Antibody Fv variants against ribosomal protein uL13c

The target is large ribosomal subunit protein uL13c from Pyropia yezoensis.

Target sequence: MNKTQSPSLNTNSHWYVIDAKNQTLGRISTHISNILRGKNKPSYTPYLDTGDYVIVINSAHVSVSGNKTNQKLYRRHSGQPGGLKVETFDQLQTRLPNRIIEKSVKGMLPKGPLGRKLFTKLKVYSGPIHPHVAQKPQEYIV

Starting Fv, numbered sequentially along each chain: VH: QVQLQESGPGLVKPSQTLSLTCSFSGFSFTLKLEYLGWIRQPSGKGLEWLAHINVNDDKDYNPSLKSRLTISKDTSKNQVSLKITSVTAADTAVYFCAHATRLYPGINYWGQGTLVTVSS VL: DIQMTQSTSSLSASVGDRVTITCRASQSISGGLNWYQQKPGKAVKLLIYYTSNLQSGVPSRFSGSGSGTDYTLTISSLQQEDFATYFCQQALTDVWTFGQGTKLEIK

Structure prediction before any mutation:
């Protein structure tokens, strides 16, 4: 009888850079979530954090297909009566450019403590630079 | 090690086209997050970015100069070239080749520069 | 277009002085600011990236700070080798814009 071997929790994590400029939101978010979850690794196990870190640059320039720039809606609530706010993709991308990718990726991660831990490995930047030099990041080829 | 070597004409007459070549080594220039580009510095003045290009021919130009600039690459020769049309005395400067990557912030490798003088 | 202004073109100081060089952007650049050092006959050197992060091999007497439109480079105790021209650069967009430079001269 073969027993499944659990991967080591001390496995080296890699850091990847993904340039969001002119990438479709859905496609790039799928790649990001797979890297965060470790699904691209032979050691992948759905109940353990075996994933890598992702740095997203140029989040202000991510695109959506078709006419979704004016049709895709984002909702938030202040907790006050009448506090519901609705924004188009274009409006939210202008106000908080990182939020679009963050919300999309968060929706693709497991709910609960593992998903929250994986989400902390996502680092999103609106422009072309980031501060994570010491982690020696590599380009993720999409 | 990353090495960048500019070559240019030294002297160019007004209204002519200035052509610059950067020969590079110490990296393979295969990643789309890698950029090669050009920055110039007139004597006693600041730095002015001109253009950059990646392996996929994604190009960005300084908007104030874009109509006069053409950047191109020849990866088989490990070269990146810049052309500036209709030059004037204002184009007299030291021209630097530079390598940057979105993997690390900033422009980390600069050539020593080549002086180009525009004079009749 | 984002414009970068270094209001001081030249600054005189002595070894051991604390020196502050300022840079102002025409609009918020959200910390996307780098600092460079240029000496005659030498390659340009990156000092500080993303407002306050020290590039490898840069002495700890260099520091950066700022937010929004206003940024500073500080040298806590000036050394002889620090006399150079210093440039800020916005890197929020793909259009890289430099300040005009601040030349730091020996007093």
């Amino acid at each position: 009888m073969n027993k499944t071997q659990s991967p080591s929790l001390n496995t080296n994590s890699h850091w990847y850079v993904i340039d969001a400029k002119n990438q479709t939101l859905g496609r790039i978010s799928t790649h990001i979530s797979n890297i965060l979850r470790g699904k691209n690794k032979p050691s992948y196990t759905p109940y353990l954090d075996t994933g890598d870190y992702v740095i997203v640059i140029n989040s202000a320039h991510v695109s959506v297909s078709g006419n979704k720039t004016n049709q895709k809606l984002y909702r938030r609530h202040s907790g006050q009566p009448g506090g519901l706010k609705v924004e188009t993709f274009d409006q939210l991308q202008t106000r908080l450019p990182n939020r679009i990718i963050e919300k999309s990726v968060k929706g693709m991660l497991p709910k609960g403590p593992l998903g929250r831990k994986l989400f902390t490995k996502l680092k999103v930047y609106s422009g072309p630079i980031h501060p994570h030099v010491a982690q020696k990041p590599q380009e993720y080829i999409v | 090690q990353v090495q960048l070597q500019e070559s240019g004409p030294g002297l160019v007459k007004p209204s002519q086209t200035l052509s610059l070549t950067c020969s590079f080594s110490g990296f393979s220039f295969t990643l789309k997050l890698e950029y090669l580009g050009w920055i110039r510095q007139p004597s006693g003045k600041g730095l002015e970015w001109l253009a950059h290009i990646n392996v996929n021919d994604d190009k960005d130009y300084n908007p104030s100069l874009k109509s006069r600039l053409t950047i191109s690459k020849d990866t088989s020769k490990n070269q990146v070239s810049l052309k500036i049309t209709s030059v004037t005395a204002a184009d007299t400067a030291v021209y630097f080749c530079a390598h940057a990557t979105r993997l690390y912030p900033g422009i980390n490798y600069w050539g020593q520069g080549t002086l180009v003088t525009v004079s009749s | 277009d984002i414009q970068m202004t270094q209001s001081t073109s030249s600054l005189s100081a002595s070894v051991g002085d604390r020196v502050t060089i300022t840079c102002r952007a025409s609009q918020s650049i959200s910390g996307g600011l780098n600092w460079y050092q240029q000496k005659p006959g030498k390659a340009v050197k990156l000092l500080i990236y993303y407002t306050s992060n020290l590039q490898s091999g840069v002495p700890s007497r260099f520091s950066g700070s700022g937010s929004g439109t206003d940024y500073t480079l500080t040298i806590s105790s000036l050394q002889q080798e620090d006399f150079a021209t210093y440039f800020c650069q916005q890197a929020l967009t793909d259009v890289w814009t430099f300040g005009q430079g601040t030349k730091l001269e020996i007093k």

All structures and binding outcomes here come from computation, not experiment.

The first candidate carries light-chain p.Trp96Tyr in CDR-L3, where the tryptophan has no stable contact with the target. Compared with the starting design, it shows a gain in predicted affinity and becomes the running best. Tyr96 rests against target Pro128, while heavy-chain Leu33 loses its contact with target Asp19. The smaller aromatic ring probably fits against the proline more easily than the indole does.

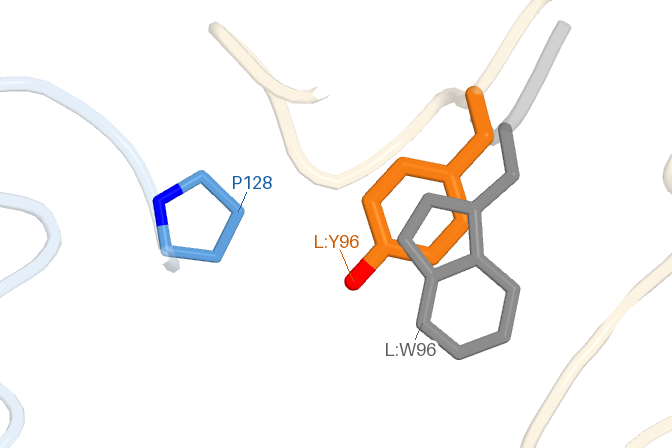
Light-chain p.Trp96Tyr beside target Pro128, with the old side chain in gray, the new one in orange and target residues in blue. Here and below, any dashes link polar atoms that lie close in one sampled model; the text follows the consensus of the predictions, so the two can differ.

Light-chain p.Leu92Tyr replaces a CDR-L3 leucine that grazes target Ser126, Gly127 and Pro128. When it is introduced into the running best, predicted binding holds steady, and the leucine stays. Tyrosine skims the same loop and also target Pro97, apparently too lightly to matter.

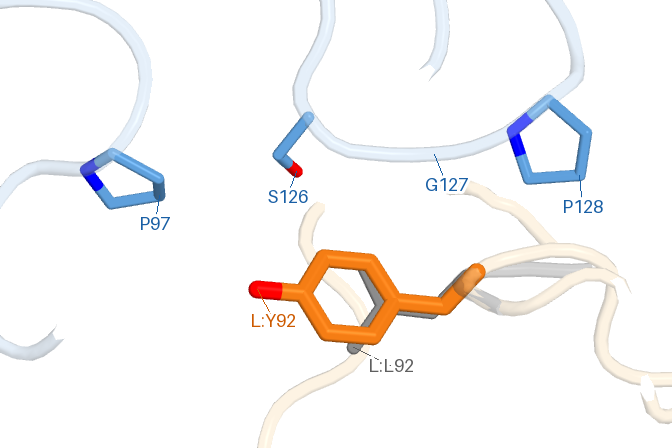
Light-chain p.Leu92Tyr with target Pro97, Ser126, Gly127 and Pro128.

Heavy-chain p.Pro105Val alters a CDR-H3 proline lying against target Ile129 and Val133. Following this mutation, the modelled complex shows severely impaired binding, and the candidate is dropped. No reliable pose emerges, so its contacts cannot be read. The branched valine may crowd the site or disfavor the backbone shape this loop needs.

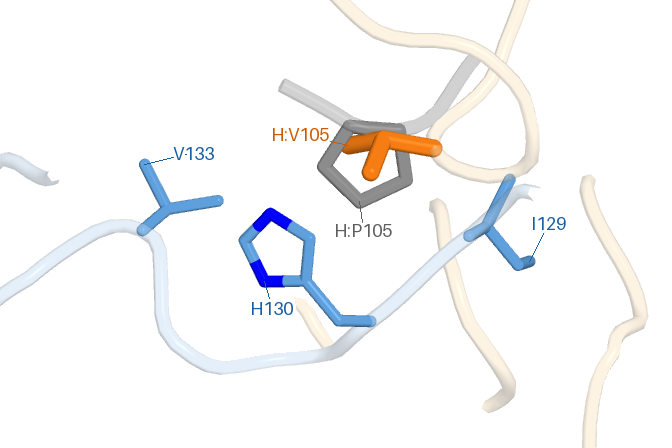
Heavy-chain p.Pro105Val laid onto the earlier design's pose, with target Ile129, His130 and Val133.

Light-chain p.Leu92Phe returns to the leucine at the edge of target Ser126, Gly127 and Pro128. Predicted binding stays put, as does the running best. Phenylalanine makes firmer contact with target Ser126, but a small polar serine presumably offers the ring little hydrophobic surface to bury.

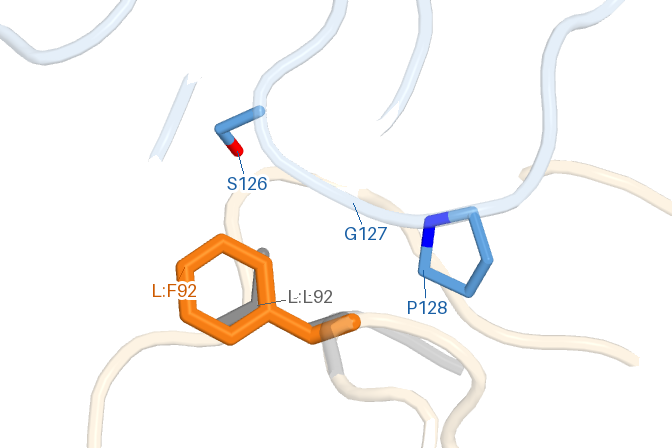
Light-chain p.Leu92Phe with target Ser126, Gly127 and Pro128.

Heavy-chain p.Lys32His changes a CDR-H1 residue that forms a backbone hydrogen bond with target Glu139. Judged against the running best, the computed effect on binding is neutral, and lysine is retained. Histidine keeps the bond, as expected of a main-chain interaction, and adds a contact with target Ile141 that brings no evident benefit.

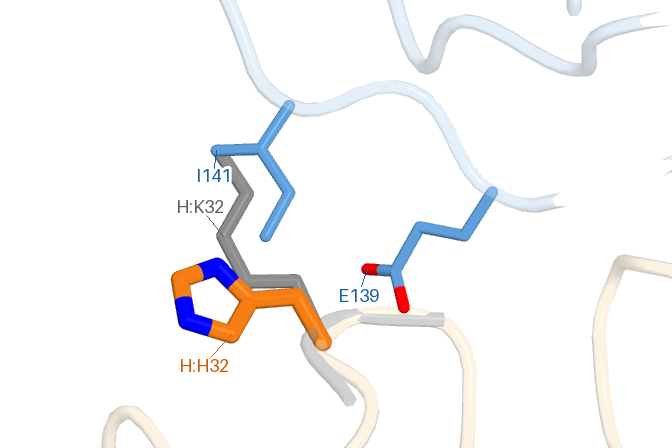
Heavy-chain p.Lys32His with target Glu139 and Ile141.

Heavy-chain p.Leu31Met swaps the neighboring leucine, which leans on target Glu139. Should the binder carry it, affinity is expected to hold steady, so it is not taken forward. Methionine meets the same glutamate, suggesting that these similarly sized nonpolar side chains do the same job.

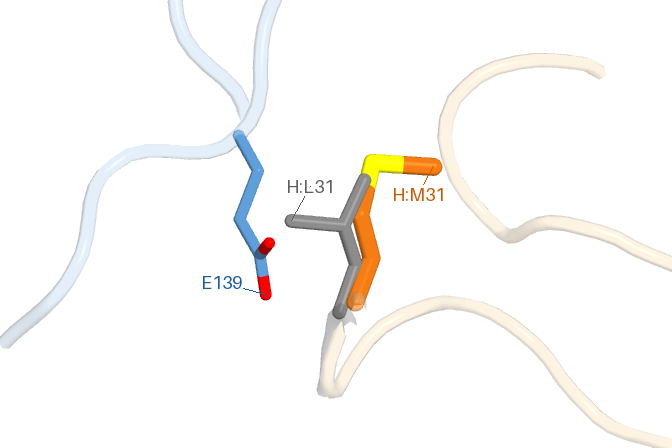
Heavy-chain p.Leu31Met with target Glu139.

Light-chain p.Leu92Gly removes the side chain that brushes target Ser126, Gly127 and Pro128. In comparison to the running best, this candidate shows a gain in predicted affinity and takes its place. Glycine has only faint contact with target Gly127 and Pro128, so the contacts do not explain the gain. Since leucine, tyrosine and phenylalanine perform alike, shedding bulk or freeing the backbone may let CDR-L3 settle more comfortably.

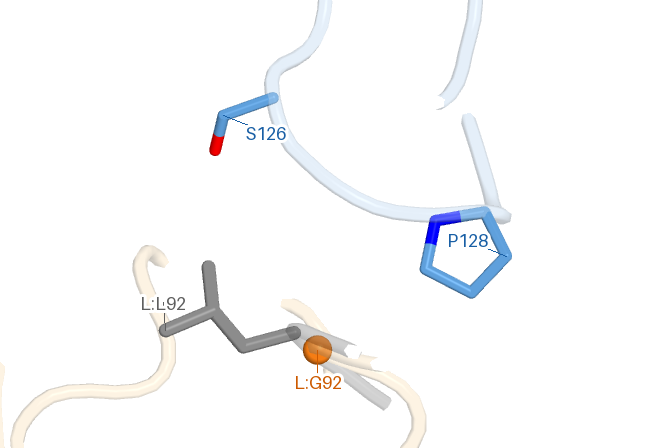
Light-chain p.Leu92Gly with target Ser126 and Pro128.

Heavy-chain p.Tyr104Glu puts an acid in place of a CDR-H3 ring that sits against Val133, in a target helix. When it enters the running best, modelled binding improves, and the mutation is kept. Glu104 only grazes that valine, and heavy-chain Leu103 loses its backbone hydrogen bond to target His130, so the contacts again fail to account for the result. One possibility is that a negative charge suits this lysine-rich target, including nearby Lys136, although Glu104 forms no salt bridge.

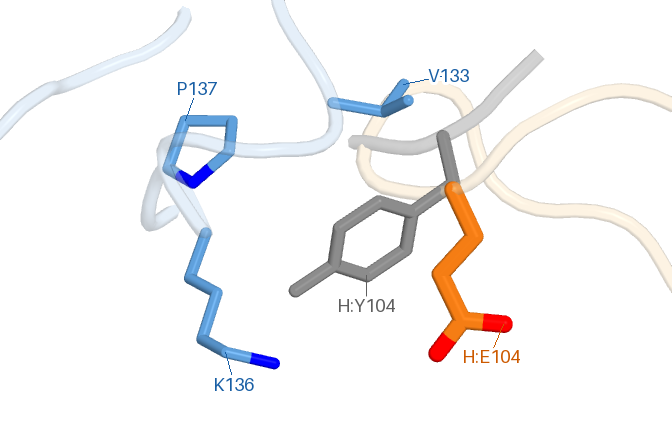
Heavy-chain p.Tyr104Glu with target Val133, Lys136 and Pro137.

Heavy-chain p.Asn56Tyr changes a CDR-H2 residue with no lasting target contact. Following the mutation, the complex shows unchanged predicted binding, and asparagine stays. Heavy-chain Leu33 regains its contact with target Asp19, but the tyrosine itself engages nothing on the target and is probably too distant to contribute.

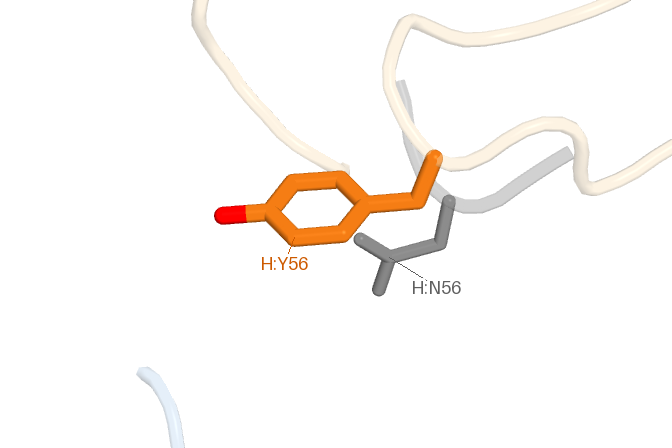
Heavy-chain p.Asn56Tyr, with no target residue close enough to be drawn.

Heavy-chain p.Pro105Gly removes the CDR-H3 proline ring, which in the running best rests on target Val133. Computed binding goes up, and this candidate becomes the running best. Glycine only skims target Ile129 and Val133, but heavy-chain Glu104 now settles against that valine. Given the result with p.Pro105Val, a plausible reading is that room and backbone freedom matter more here than hydrophobic contact.

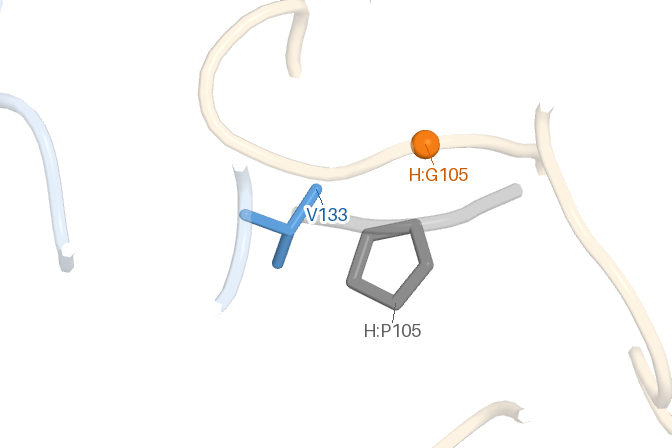
Heavy-chain p.Pro105Gly with target Val133.

Light-chain p.Gly32Ile adds a side chain to a CDR-L1 position in slight contact with target Ile129. Its predicted effect on binding, judged against the running best, is a large reduction, and glycine is retained. Ile32 does press against target Ile129, a seemingly favorable hydrophobic pairing that does not explain the loss. Its branched bulk may strain the loop or disturb the neighboring light-chain residues that already cover that isoleucine.

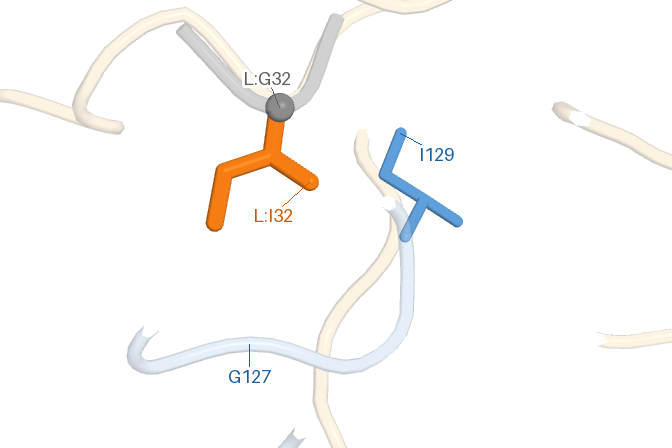
Light-chain p.Gly32Ile with target Gly127 and Ile129.

Heavy-chain p.Lys32Arg keeps the positive charge at the position whose backbone bonds to target Glu139. Should the binder carry it, modelled affinity holds steady, so the running best stands. Like histidine, arginine preserves the bond and reaches target Ile141. The equivalence of all three residues suggests that the backbone does the useful work.

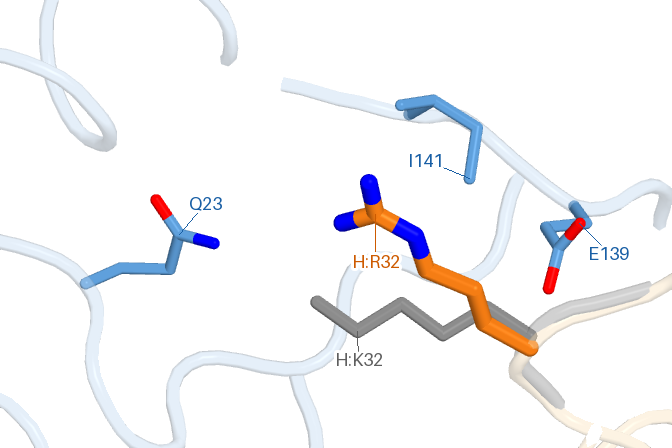
Heavy-chain p.Lys32Arg with target Gln23, Glu139 and Ile141.

Light-chain p.Asp94Leu replaces a CDR-L3 aspartate that forms a salt bridge with target Lys21 and contacts target Pro128. Compared with the running best, the candidate shows no change in predicted affinity and is set aside. Leucine lies against target Lys21 and His61, while heavy-chain Asp58 picks up a salt bridge to that lysine. The new packing and the substitute ion pair may together offset what is lost.

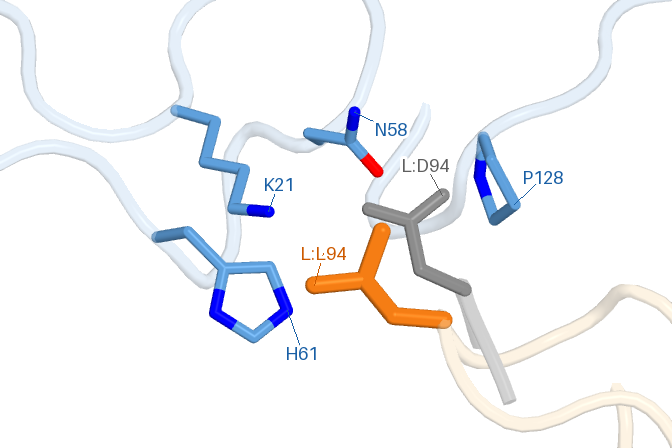
Light-chain p.Asp94Leu with target Lys21, Asn58, His61 and Pro128.

Heavy-chain p.Glu104Tyr restores the original tyrosine, now beside Gly105, in place of the glutamate resting on target Val133. When it is introduced, predicted binding declines, and glutamate stays. The tyrosine contacts target Val133, Lys136 and Pro137 and hydrogen-bonds to the Pro137 backbone. Heavy-chain Leu31 also reaches target Ile141, and heavy-chain Lys32 meets target Asp19 and bonds to the backbone of target Lys21. However, heavy-chain Asp60 loses its salt bridge to that lysine, and heavy-chain Arg102 loses both its contact with target Ile57 and its backbone bond to target His130. The ring seems to shift the binder away from interactions worth more than those it adds.

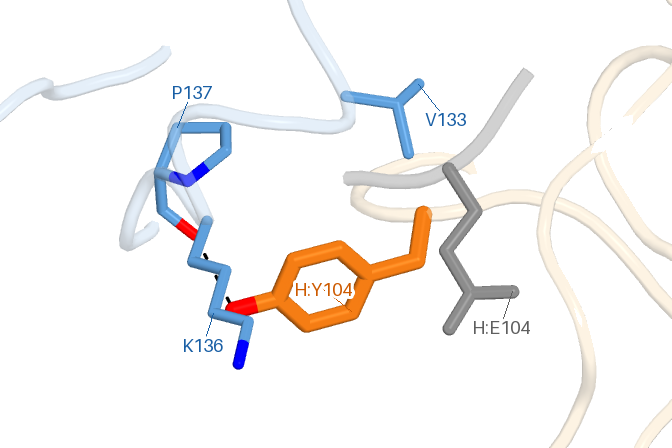
Heavy-chain p.Glu104Tyr with target Val133, Lys136 and Pro137.

Light-chain p.Ser30His enlarges a CDR-L1 residue that just reaches target Ser126. Following this mutation, the modelled complex shows unchanged binding, and serine is kept. Histidine makes the same glancing contact, consistent with a position on the rim of the interface.

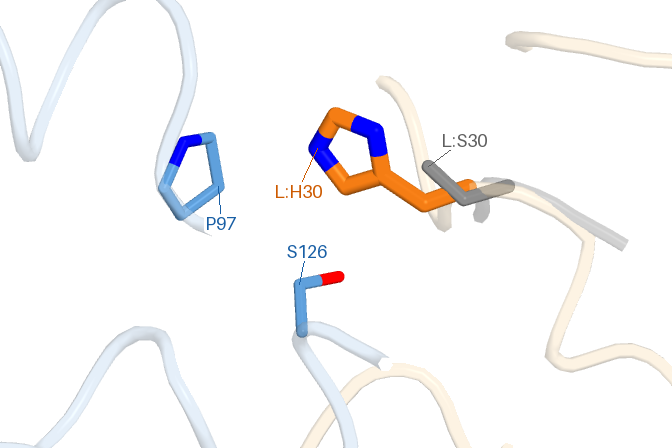
Light-chain p.Ser30His with target Pro97 and Ser126.

The best design overall combines light-chain p.Leu92Gly/p.Trp96Tyr with heavy-chain p.Tyr104Glu/p.Pro105Gly. It is predicted to bind far better than the starting Fv, and its interface is modelled with confidence.

Final sequence: VH: QVQLQESGPGLVKPSQTLSLTCSFSGFSFTLKLEYLGWIRQPSGKGLEWLAHINVNDDKDYNPSLKSRLTISKDTSKNQVSLKITSVTAADTAVYFCAHATRLEGGINYWGQGTLVTVSS VL: DIQMTQSTSSLSASVGDRVTITCRASQSISGGLNWYQQKPGKAVKLLIYYTSNLQSGVPSRFSGSGSGTDYTLTISSLQQEDFATYFCQQAGTDVYTFGQGTKLEIK

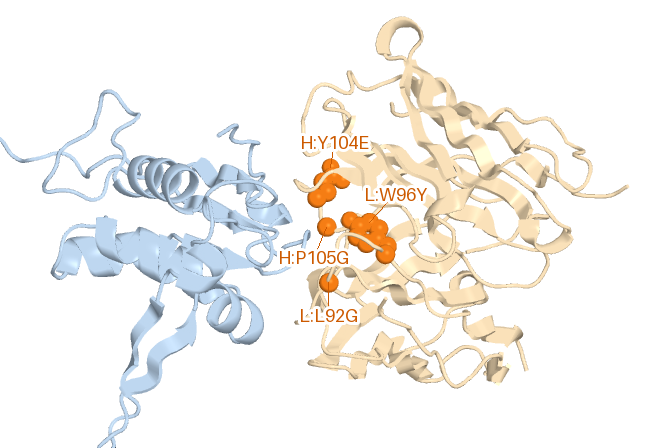
The whole final complex, with the target in pale blue, the binder in pale orange and side chains that differ from the start as orange spheres.

The predictions favor a binder that covers the target stretch from Tyr125 to Val133 with aromatic and small nonpolar side chains. Light-chain Tyr49 and Tyr50 share much of that surface, and light-chain Ala91 meets target Ile129. Heavy-chain Arg102 lies against target Ile57 and Pro128 and makes a backbone bond to His130. Heavy-chain Leu31, Leu33 and Leu103 supply nonpolar packing across target Val17, Gln138 and Glu139, with backbone bonds from heavy-chain positions 32 and 33 holding that glutamate. Heavy-chain Asp60 and light-chain Asp94 pair with target Lys21, though the light-chain acid is replaceable.

Around these contacts, the models prefer tyrosine to tryptophan at light-chain 96, glutamate to tyrosine at heavy-chain 104, and glycine at light-chain 32 and 92 and heavy-chain 105. They are indifferent to the substitutions tried at heavy-chain 31, 32 and 56 and light-chain 30. They weigh most strongly against branched bulk near target Ile129, namely valine at heavy-chain 105 and isoleucine at light-chain 32, and they give no reason to enlarge a side chain merely to add contacts.